User: An exposed valine sits beside a run of acidic residues on a helix of my target, the acyl carrier protein from Rathayibacter. What does this surface want from an antibody Fv?

Target: MMTSATEIFSALVGRAGELLAEKGEAWATEDVPTIHTSLRDLRLDSMEQVELISDLEVQFRVEIDDHRMREARTVGDVCNAIAGETKNSDPVREDF

Starting design: VH: EVQLQQSGAELVKPGASVKLSCTASGFTSTKKIVHWVKQRPEKGLEWIGRILLRIGLTKYDPKFQDKATITADTSSNTAYLQLSSLTSEDTAVYYCAGDDAGDKDYWGQGTTLTVSS VL: DIQMTQSPASLSASVGETVTITCRASGNINKFLAWYQQKQGKSPQLLVYNANNLADGVPSRFSGSGSGTQYSLKINSLQPEDFGSYYCQHQGFSRTTFGGGTKLEIK

The two are predicted to dock like this:
């Protein structure tokens, strides 16, 4: 089975939530991330963002292009970067 | 071409400490993560912990939190596993493993640790 | 904490048979599951990652499947070189857990 956009998004949000929880925080119900959520609004500091991205690269066995990472602004941008590097994935769908 | 070379077998006394090493070679890019895995004789595989090389961040299985310390020296492409307060239960083969982007992983050859009074 | 229950613990089969090894997770692991083969005296080798992706160089007679809490490794048309131990592994972000292993003996 191919890696789906749902699997990538769920992994990102799940891992980001774990990182917040490690510092005693959580998103309010209205702030649960979507593909349009800004990376800055995840409330992770720069080291936590590196950890998040590194964990996702390991999980999906990809190395995200540095140029794409510099241009990424939203959760969706990161999901699309991962999907573009996976071996058998379809393009990330807009139905998030 | 990619290799994880582990340090040689160790014979140590109970109560001592030991530091095992795992050196990467043949990589064209920096490894992102190194895992340590324990395998006791006639037992299965047990994950000890891992280190994210980019930032030096470690995670451990709770069973090893007070037993193991994982470090790395990126200038020598070497990861380390230090085991403290050794007992006979620490007698095992210890593997390091690293990922590479893609559909392959790499395992060291294993280091046999024997803890004997 | 996610626990992995692997079954059977041992299995005997003849060359040419098809076998299935299973792993059950104590909670949803979202297909973050790998399968490893370990031959006696050797390091483990990756067979399958992310539940159903075959690792490089692995014969197509191996396949992985599953989702949620239930996962399987299937080996079609067993060959003599398939003898050894098999482990599932949940790759969690904070923690990794191996199953108890399956020893596959070829009759």
């Amino acid at each position: 089975m191919m890696t789906s956009a749902t699997e990538i998004f769920s992994a990102l949000v799940g891992r980001a939530g774990e990182l917040l929880a490690e510092k005693g925080e959580a998103w309010a119900t209205e702030d649960v991330p979507t593909i349009h959520t800004s990376l800055r609004d995840l409330r992770l500091d720069s080291m936590e963002q590196v950890e998040l991205i590194s964990d996702l690269e390991v999980q999906f066995r990809v190395e995200i292009d540095d140029h794409r990472m510099r241009e990424a602004r939203t959760v969706g941008d990161v999901c699309n970067a991962i999907a573009g590097e996976t071996k058998n994935s379809d393009p990330v769908r807009e139905d998030f | 071409e990619v290799q994880l070379q582990q340090s040689g077998a160790e014979l140590v006394k109970p109560g001592a400490s030991v530091k095992l090493s795992c050196t990467a070679s043949g990589f064209t890019s920096t490894k992102k993560i190194v895992h340590w895995v324990k395998q006791r004789p006639e037992k299965g595989l047990e994950w000890i912990g891992r280190i994210l090389l980019r930032i030096g961040l470690t995670k451990y299985d709770p069973k090893f939190q007070d037993k193991a310390t994982i470090t790395a020296d990126t200038s020598s492409n070497t990861a380390y596993l230090q085991l403290s307060s050794l007992t006979s239960e620490d007698t095992a083969v210890y593997y390091c493993a690293g990922d590479d982007a893609g559909d392959k992983d790499y395992w060291g050859q294993g280091t046999t640790l024997t803890v004997s009074s | 904490d996610i626990q992995m229950t692997q079954s059977p613990a041992s299995l005997s089969a003849s060359v040419g048979e098809t076998v299935t090894i299973t792993c059950r997770a104590s909670g949803n692991i979202n297909k973050f599951l790998a399968w490893y083969q370990q031959k006696q005296g050797k390091s483990p080798q990756l067979l399958v990652y992310n539940a159903n992706n075959l690792a490089d160089g692995v014969p197509s007679r191996f396949s992985g499947s599953g989702s949620g809490t239930q996962y399987s490794l299937k080996i079609n048309s067993l060959q003599p070189e398939d003898f050894g131990s098999y482990y599932c592994q949940h790759q969690g972000f904070s923690r990794t857990t191996f199953g108890g292993g399956t020893k596959l003996e070829i009759k």

Expert: All structures and binding effects here are computed rather than measured. Numbering runs sequentially along each chain. Binder residues carry VH or VL, and unlabelled ones, like that valine, V58, are the target's.

User: What would you expect from VH G to D at position 102, VL K to N at position 31 and VL N to L at position 53? The glycine's backbone hydrogen-bonds to R61's, the lysine has no steady partner, and the asparagine grazes M1.

Expert: Expect much weaker binding, likely. No reliable pose emerges. Aspartate may disturb the backbone pairing, but its effect isn't isolated. The start remains the working design.

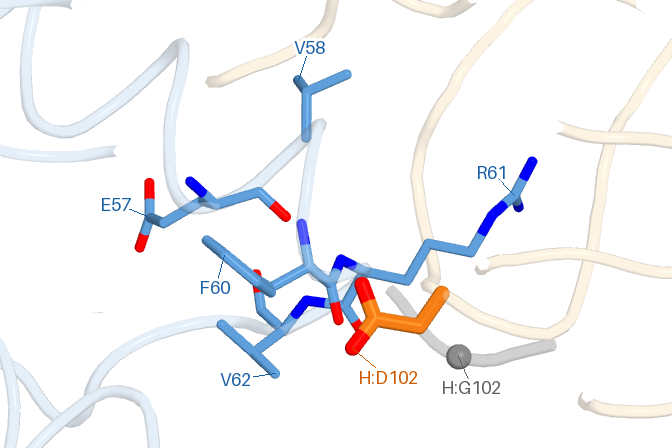
VH G to D at position 102, old side chain gray and new orange, with target V58, R61 and V62 in blue. The close-ups each come from a single predicted structure, whose polar contacts are dashed; a bond that most other predictions lack is treated as absent in the text.

User: Is it a gain or a loss to make VH K to R at position 32, VH I to L at position 55 and VL F to Y at position 32? The originals touch E63, M47/V50 and Q59/F60, respectively.

Expert: Seemingly a large predicted loss. The changes look conservative, yet the binder's placement becomes uncertain, leaving no contacts to explain why.

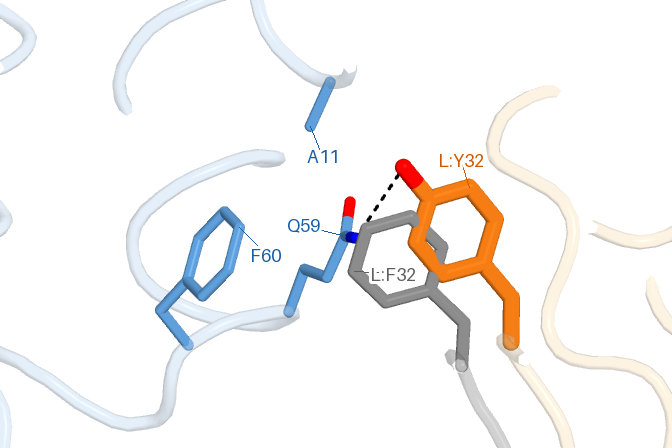
VL F to Y at position 32, with target A11, Q59 and F60.

User: I might order VH R to V at position 54 with VH K to A at position 59. The arginine rests on V50, and the lysine pairs with E22 and E51, near R15. Better or worse?

Expert: Neither; predicted binding is about the same. Valine still touches V50, while alanine has no lasting contact. Relieving repulsion from R15 may offset the lost salt bridges. Neither change is kept.

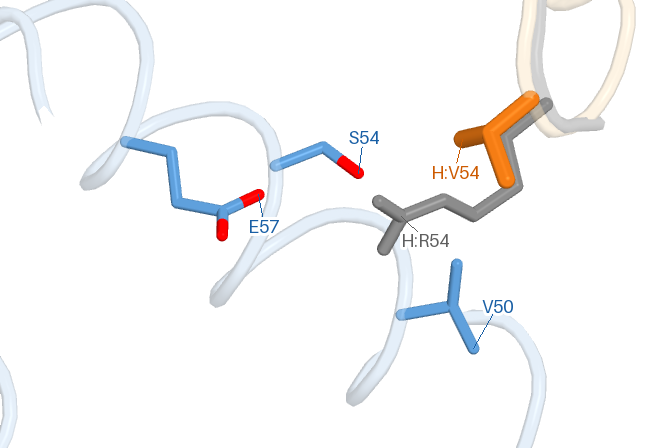
VH R to V at position 54, with target V50, S54 and E57.

User: What should I expect from VH K to R at position 104 and VL Y to G at position 49? Both meet R61, the lysine through a backbone hydrogen bond and the tyrosine by packing.

Expert: Expect weaker binding, likely. Arginine loses hold, glycine hardly reaches R61, and VH G102's backbone bond disappears. The ring may help position R61.

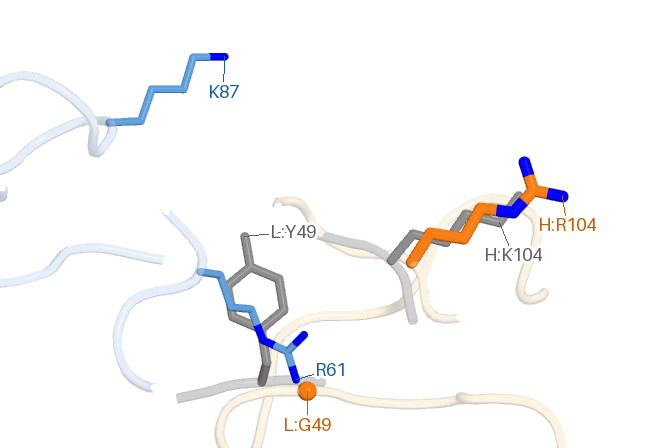
VL Y to G at position 49 and VH K to R at position 104, with target R61 and K87.

User: Gain or loss for VH L to I at position 57, VL K to A at position 31 and VL Y to L at position 49? The leucine touches E51, the tyrosine R61, and the lysine nothing consistently.

Expert: Seemingly a heavy loss, with no dependable pose predicted. Removing the ring beside R61 is again a suspect.

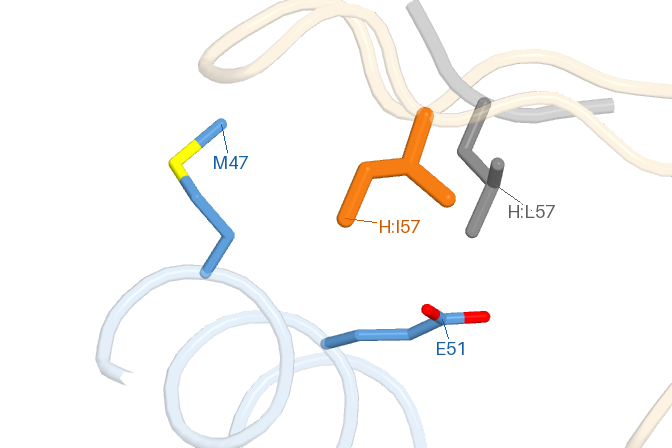
VH L to I at position 57, with target M47 and E51.

User: Is binding better or worse with VH D to W at position 103 and VL Q to R at position 91? The aspartate pairs with K87, and the glutamine has a backbone hydrogen bond with Q59.

Expert: Far worse; predicted binding drops and no convincing complex forms. Removing an acid and adding a base may suit the surroundings of K87 and R61 poorly.

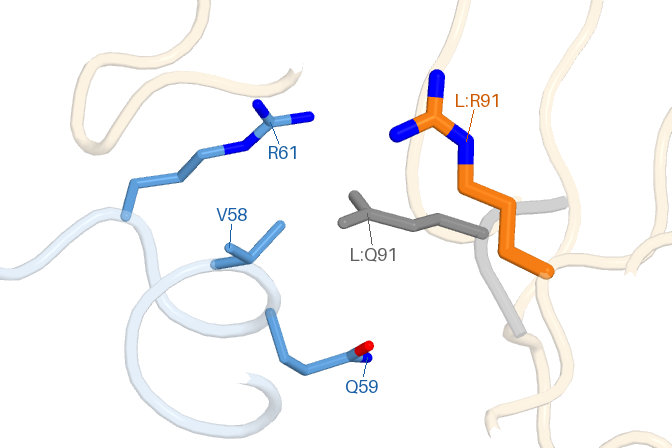
VL Q to R at position 91, with target V58, Q59 and R61.

User: What would you expect from VH I to F at position 33, VH D to S at position 100 and VL F to W at position 32? The isoleucine touches V58, the aspartate grazes R61, and the phenylalanine lies against Q59 and F60.

Expert: Expect stronger binding, probably. VH F33 spans S54, D55 and V58, and VH D99 now meets V58. Serine and tryptophan keep their predecessors' partners. Broader helix coverage plausibly outweighs lost hydrogen bonds to Q59. This becomes the working design.

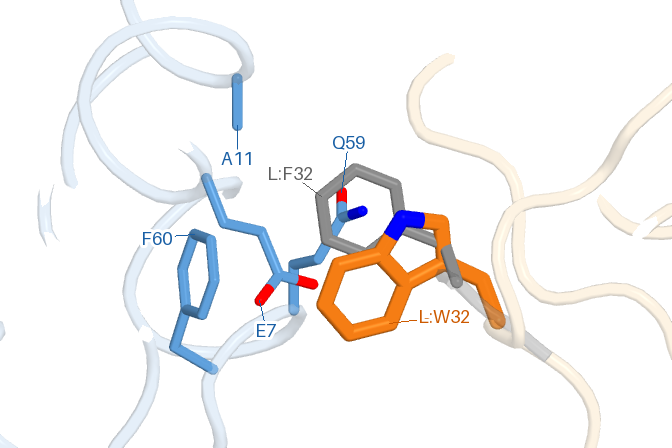
VL F to W at position 32, with target A11, Q59 and F60.

User: Gain or loss for VH I to L at position 55 with VL W to F at position 32? These currently touch M47/V50 and Q59/F60.

Expert: Seemingly a loss in predicted binding. Both keep their partners, though VH R54 leaves V50. Isoleucine's shape or tryptophan's larger face may fit better.

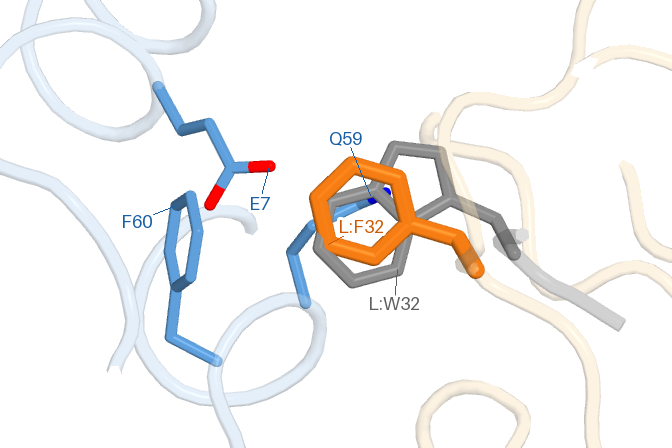
VL W to F at position 32, with target E7, Q59 and F60.

User: I'm considering, in VH, F to L at position 33, I to V at position 55 and L to F at position 57. They cover S54/D55/V58, M47/V50 and E51, respectively. Better or worse?

Expert: Much worse; modelled binding drops. VH L33 keeps only V58 and VH V55 only V50. VH F57 adds M47 and V50, apparently without making up for the smaller side chains.

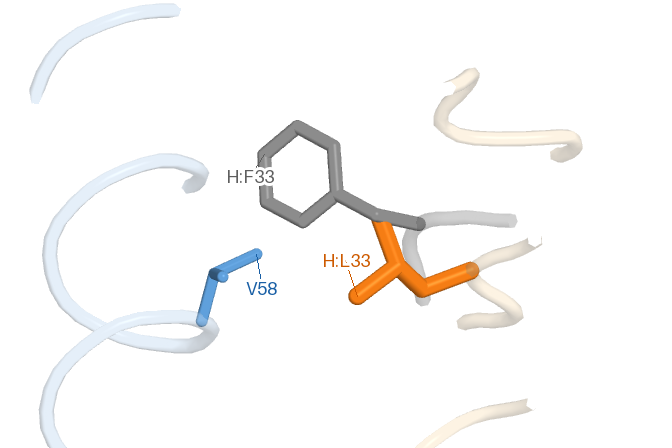
VH F to L at position 33, with target V58.

User: What do you expect, in VH, from R to L at position 50, L to R at position 52 and G to D at position 102? The arginine pairs with E51 and D55 near R15, the leucine touches E51 and S54, and the glycine hydrogen-bonds to R61.

Expert: Expect far weaker binding, likely. No trustworthy pose appears. Lost salt bridges or a stiffer loop could be responsible.

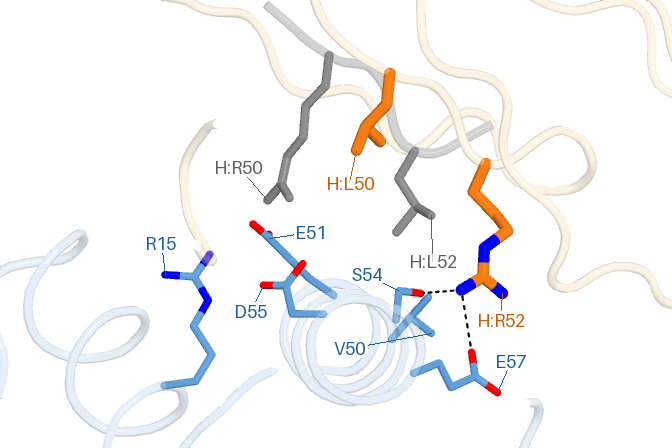
VH L to R at position 52 and R to L at position 50, with target E51, S54 and D55.

User: Is VL K to N at position 31 with VL F to V at position 93 a gain or a loss? The lysine has no steady partner, while the phenylalanine touches R15, D55, L56 and Q59.

Expert: Seemingly a predicted gain, and the new working design. The binder shifts, putting VL V93 against R15, E18, L19 and E22, and moving VH R50 and VH K59 away from R15's like charge. Asparagine stays unengaged, so valine is the likelier cause.

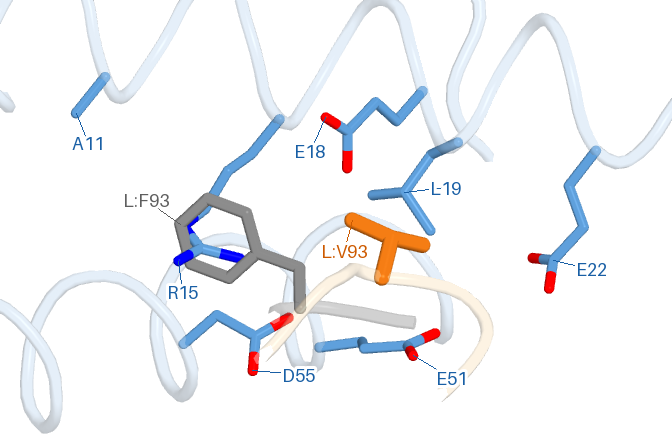
VL F to V at position 93, with target R15, E18, L19 and E22.

User: Better or worse with VH K to Y at position 32, VH L to H at position 52 and VL Q to V at position 91? The lysine pairs with E63, the leucine touches E51 and S54, and the glutamine has a backbone bond with R15.

Expert: Far worse, by prediction. The pose shifts, tyrosine loses E63, and VH F33 leaves D55. Valine keeps the backbone bond and histidine hydrogen-bonds to S54, probably poor compensation for the salt bridge and packing.

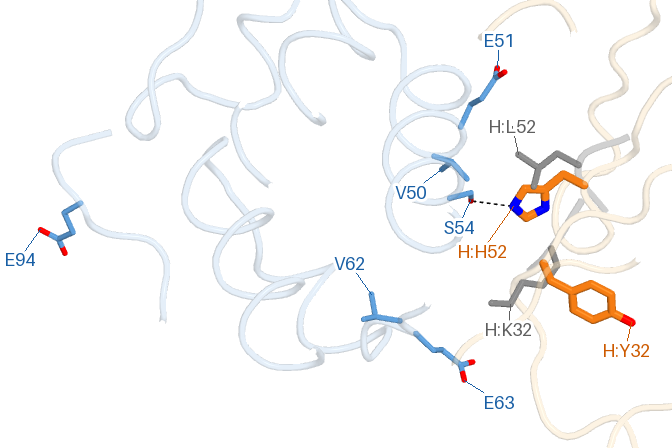
VH L to H at position 52 and K to Y at position 32, with target E51, S54 and E63.

User: What would you expect from VH K to Y at position 59 and VL W to A at position 32? The lysine pairs with E22 and E51, and the tryptophan covers R15, D55 and Q59.

Expert: Expect much weaker binding, likely. Tyrosine only brushes the acids, and alanine keeps just Q59. Losing this lysine is tolerated in an earlier design, which points tentatively to the missing tryptophan.

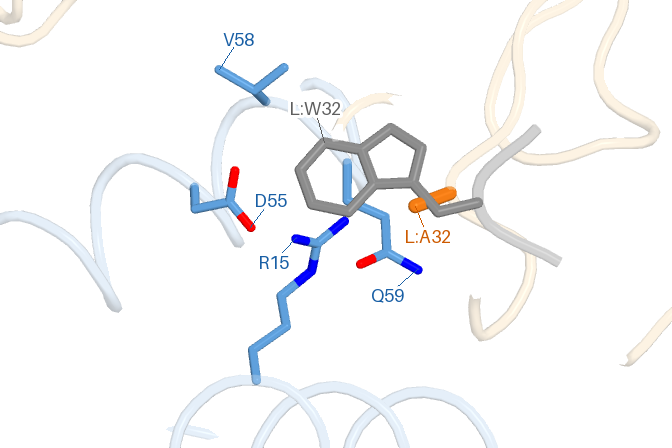
VL W to A at position 32, with target R15, D55 and Q59.

User: Gain or loss for VH I to M at position 55, VH D to Y at position 103 and VL G to E at position 92? The isoleucine touches M47 and V50, the aspartate R61, and the glycine grazes R15.

Expert: Seemingly a large computed loss. Methionine and tyrosine keep those partners, but glutamate lands near E18, and VL W32 loses D55. Repulsion between the acids may contribute.

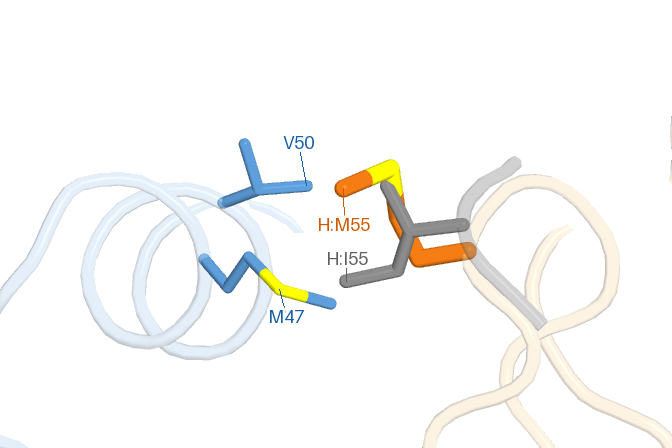
VH I to M at position 55, with target M47 and V50.

User: Suppose I order, in VH, S to T at position 29, K to R at position 32 and L to Y at position 57. The serine is unengaged, the lysine pairs with E63, and the leucine touches E51. Better or worse?

Expert: Worse; predicted binding drops. The binder docks differently, with arginine pairing with E48 and E51, tyrosine on S54, E57 and V58, and threonine still free. The larger side chains may fit the previous arrangement poorly.

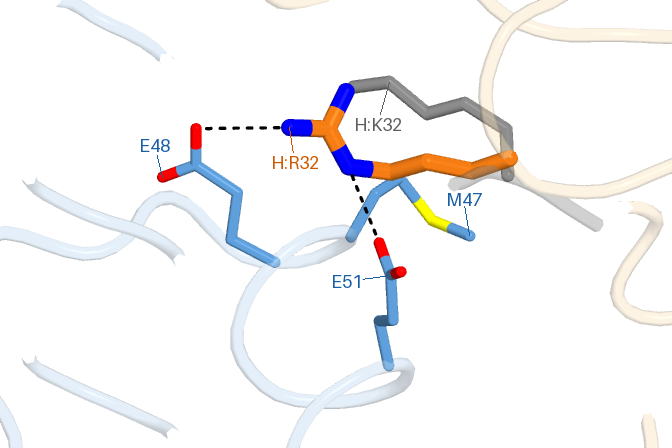
VH K to R at position 32, with target M47, E48 and E51.

User: What should I expect from VH F to M at position 27, VL Y to F at position 49 and VL V to I at position 93? The phenylalanine has no steady contact, the tyrosine touches R61, and the valine R15, E18, L19 and E22.

Expert: Expect roughly unchanged binding. Methionine stays free and, despite a shift, VL F49 retains R61 while VL I93 retains R15, E18 and L19. Similar chemistry seems to suffice. The working design stays.

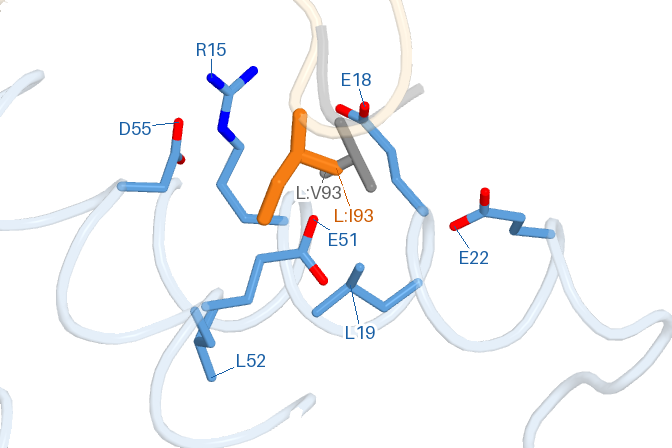
VL V to I at position 93, with target R15, E18 and L19.

User: Gain or loss, in VH, for K to I at position 31, L to S at position 57 and D to L at position 99? The lysine is unengaged, the leucine touches E51, and the aspartate skims V58.

Expert: Seemingly a gain in predicted binding, so this becomes the working design. In a shifted pose, serine hydrogen-bonds to E51, leucine settles against V58, and isoleucine stays free. Matching a hydroxyl to an acid and a hydrocarbon to valine may outweigh lost salt bridges to D55 and E51.

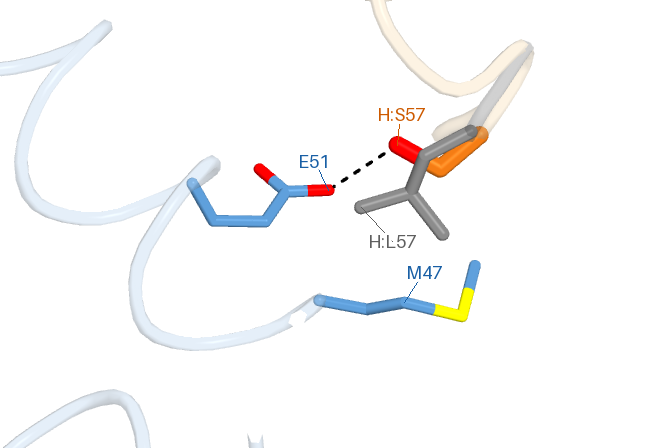
VH L to S at position 57, with target M47 and E51.

User: Better or worse with VL N to D at position 30 and VL V to F at position 93? The asparagine has no steady partner, and the valine touches R15, E18 and L19.

Expert: Worse; modelled binding drops. The binder relocates, placing phenylalanine on Q49, V50, I53 and M69, with aspartate unengaged. The ring may be too bulky for valine's spot.

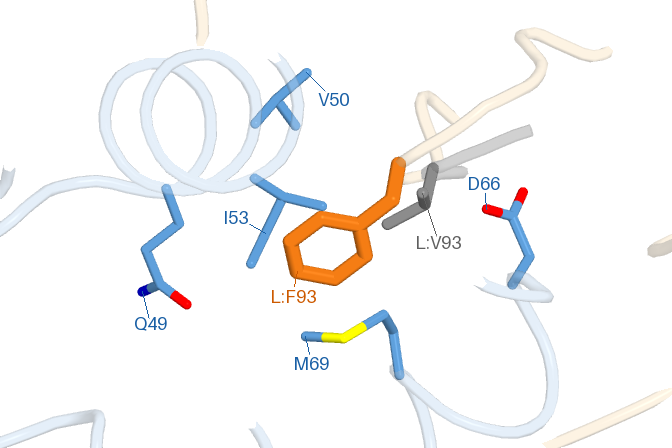
VL V to F at position 93, with target Q49, V50, I53 and M69.

User: Which design is best overall?

Expert: The working design, predicted to bind far better than the start. It carries VH I31, F33, S57, L99 and S100, plus VL N31, W32 and V93.

Its sequence: VH: EVQLQQSGAELVKPGASVKLSCTASGFTSTIKFVHWVKQRPEKGLEWIGRILLRIGSTKYDPKFQDKATITADTSSNTAYLQLSSLTSEDTAVYYCAGLSAGDKDYWGQGTTLTVSS VL: DIQMTQSPASLSASVGETVTITCRASGNINNWLAWYQQKQGKSPQLLVYNANNLADGVPSRFSGSGSGTQYSLKINSLQPEDFGSYYCQHQGVSRTTFGGGTKLEIK

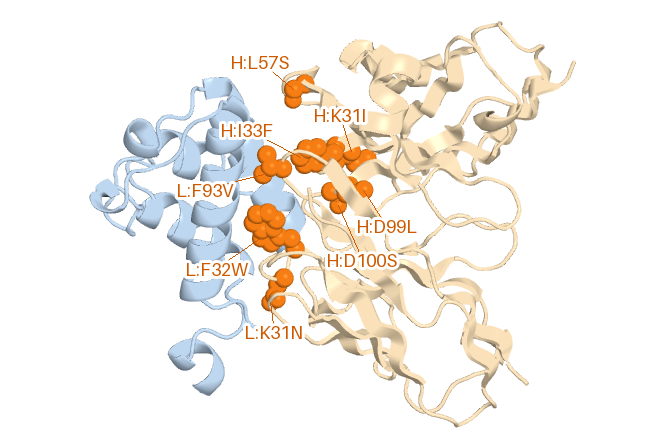
The final complex, target pale blue and binder pale orange, with side chains changed from the start as orange spheres.

User: So what does this target want?

Expert: The predictions favor hydrophobic cover along the helix from M47 to V58: an aromatic ring at VH 33, leucines at VH 52 and VH 99, and isoleucine at VH 55. Nearby acids take polar partners, with VH K32 at E57 and E63, and VH R50 and VH S57 at E51. The helix bearing R15 suits tryptophan at VL 32 and valine or isoleucine at VL 93. R61 and V62 take backbone hydrogen bonds from VH S100 and VH A101, with a ring at VL 49 against R61.

Because changes come in groups, individual roles remain inferences. Still, the predictions favor avoiding smaller residues at VH 33, VL 32 and VL 49, acids at VH 102 and VL 92, replacements for VH K32 or VH I55, and a bulky ring at VL 93.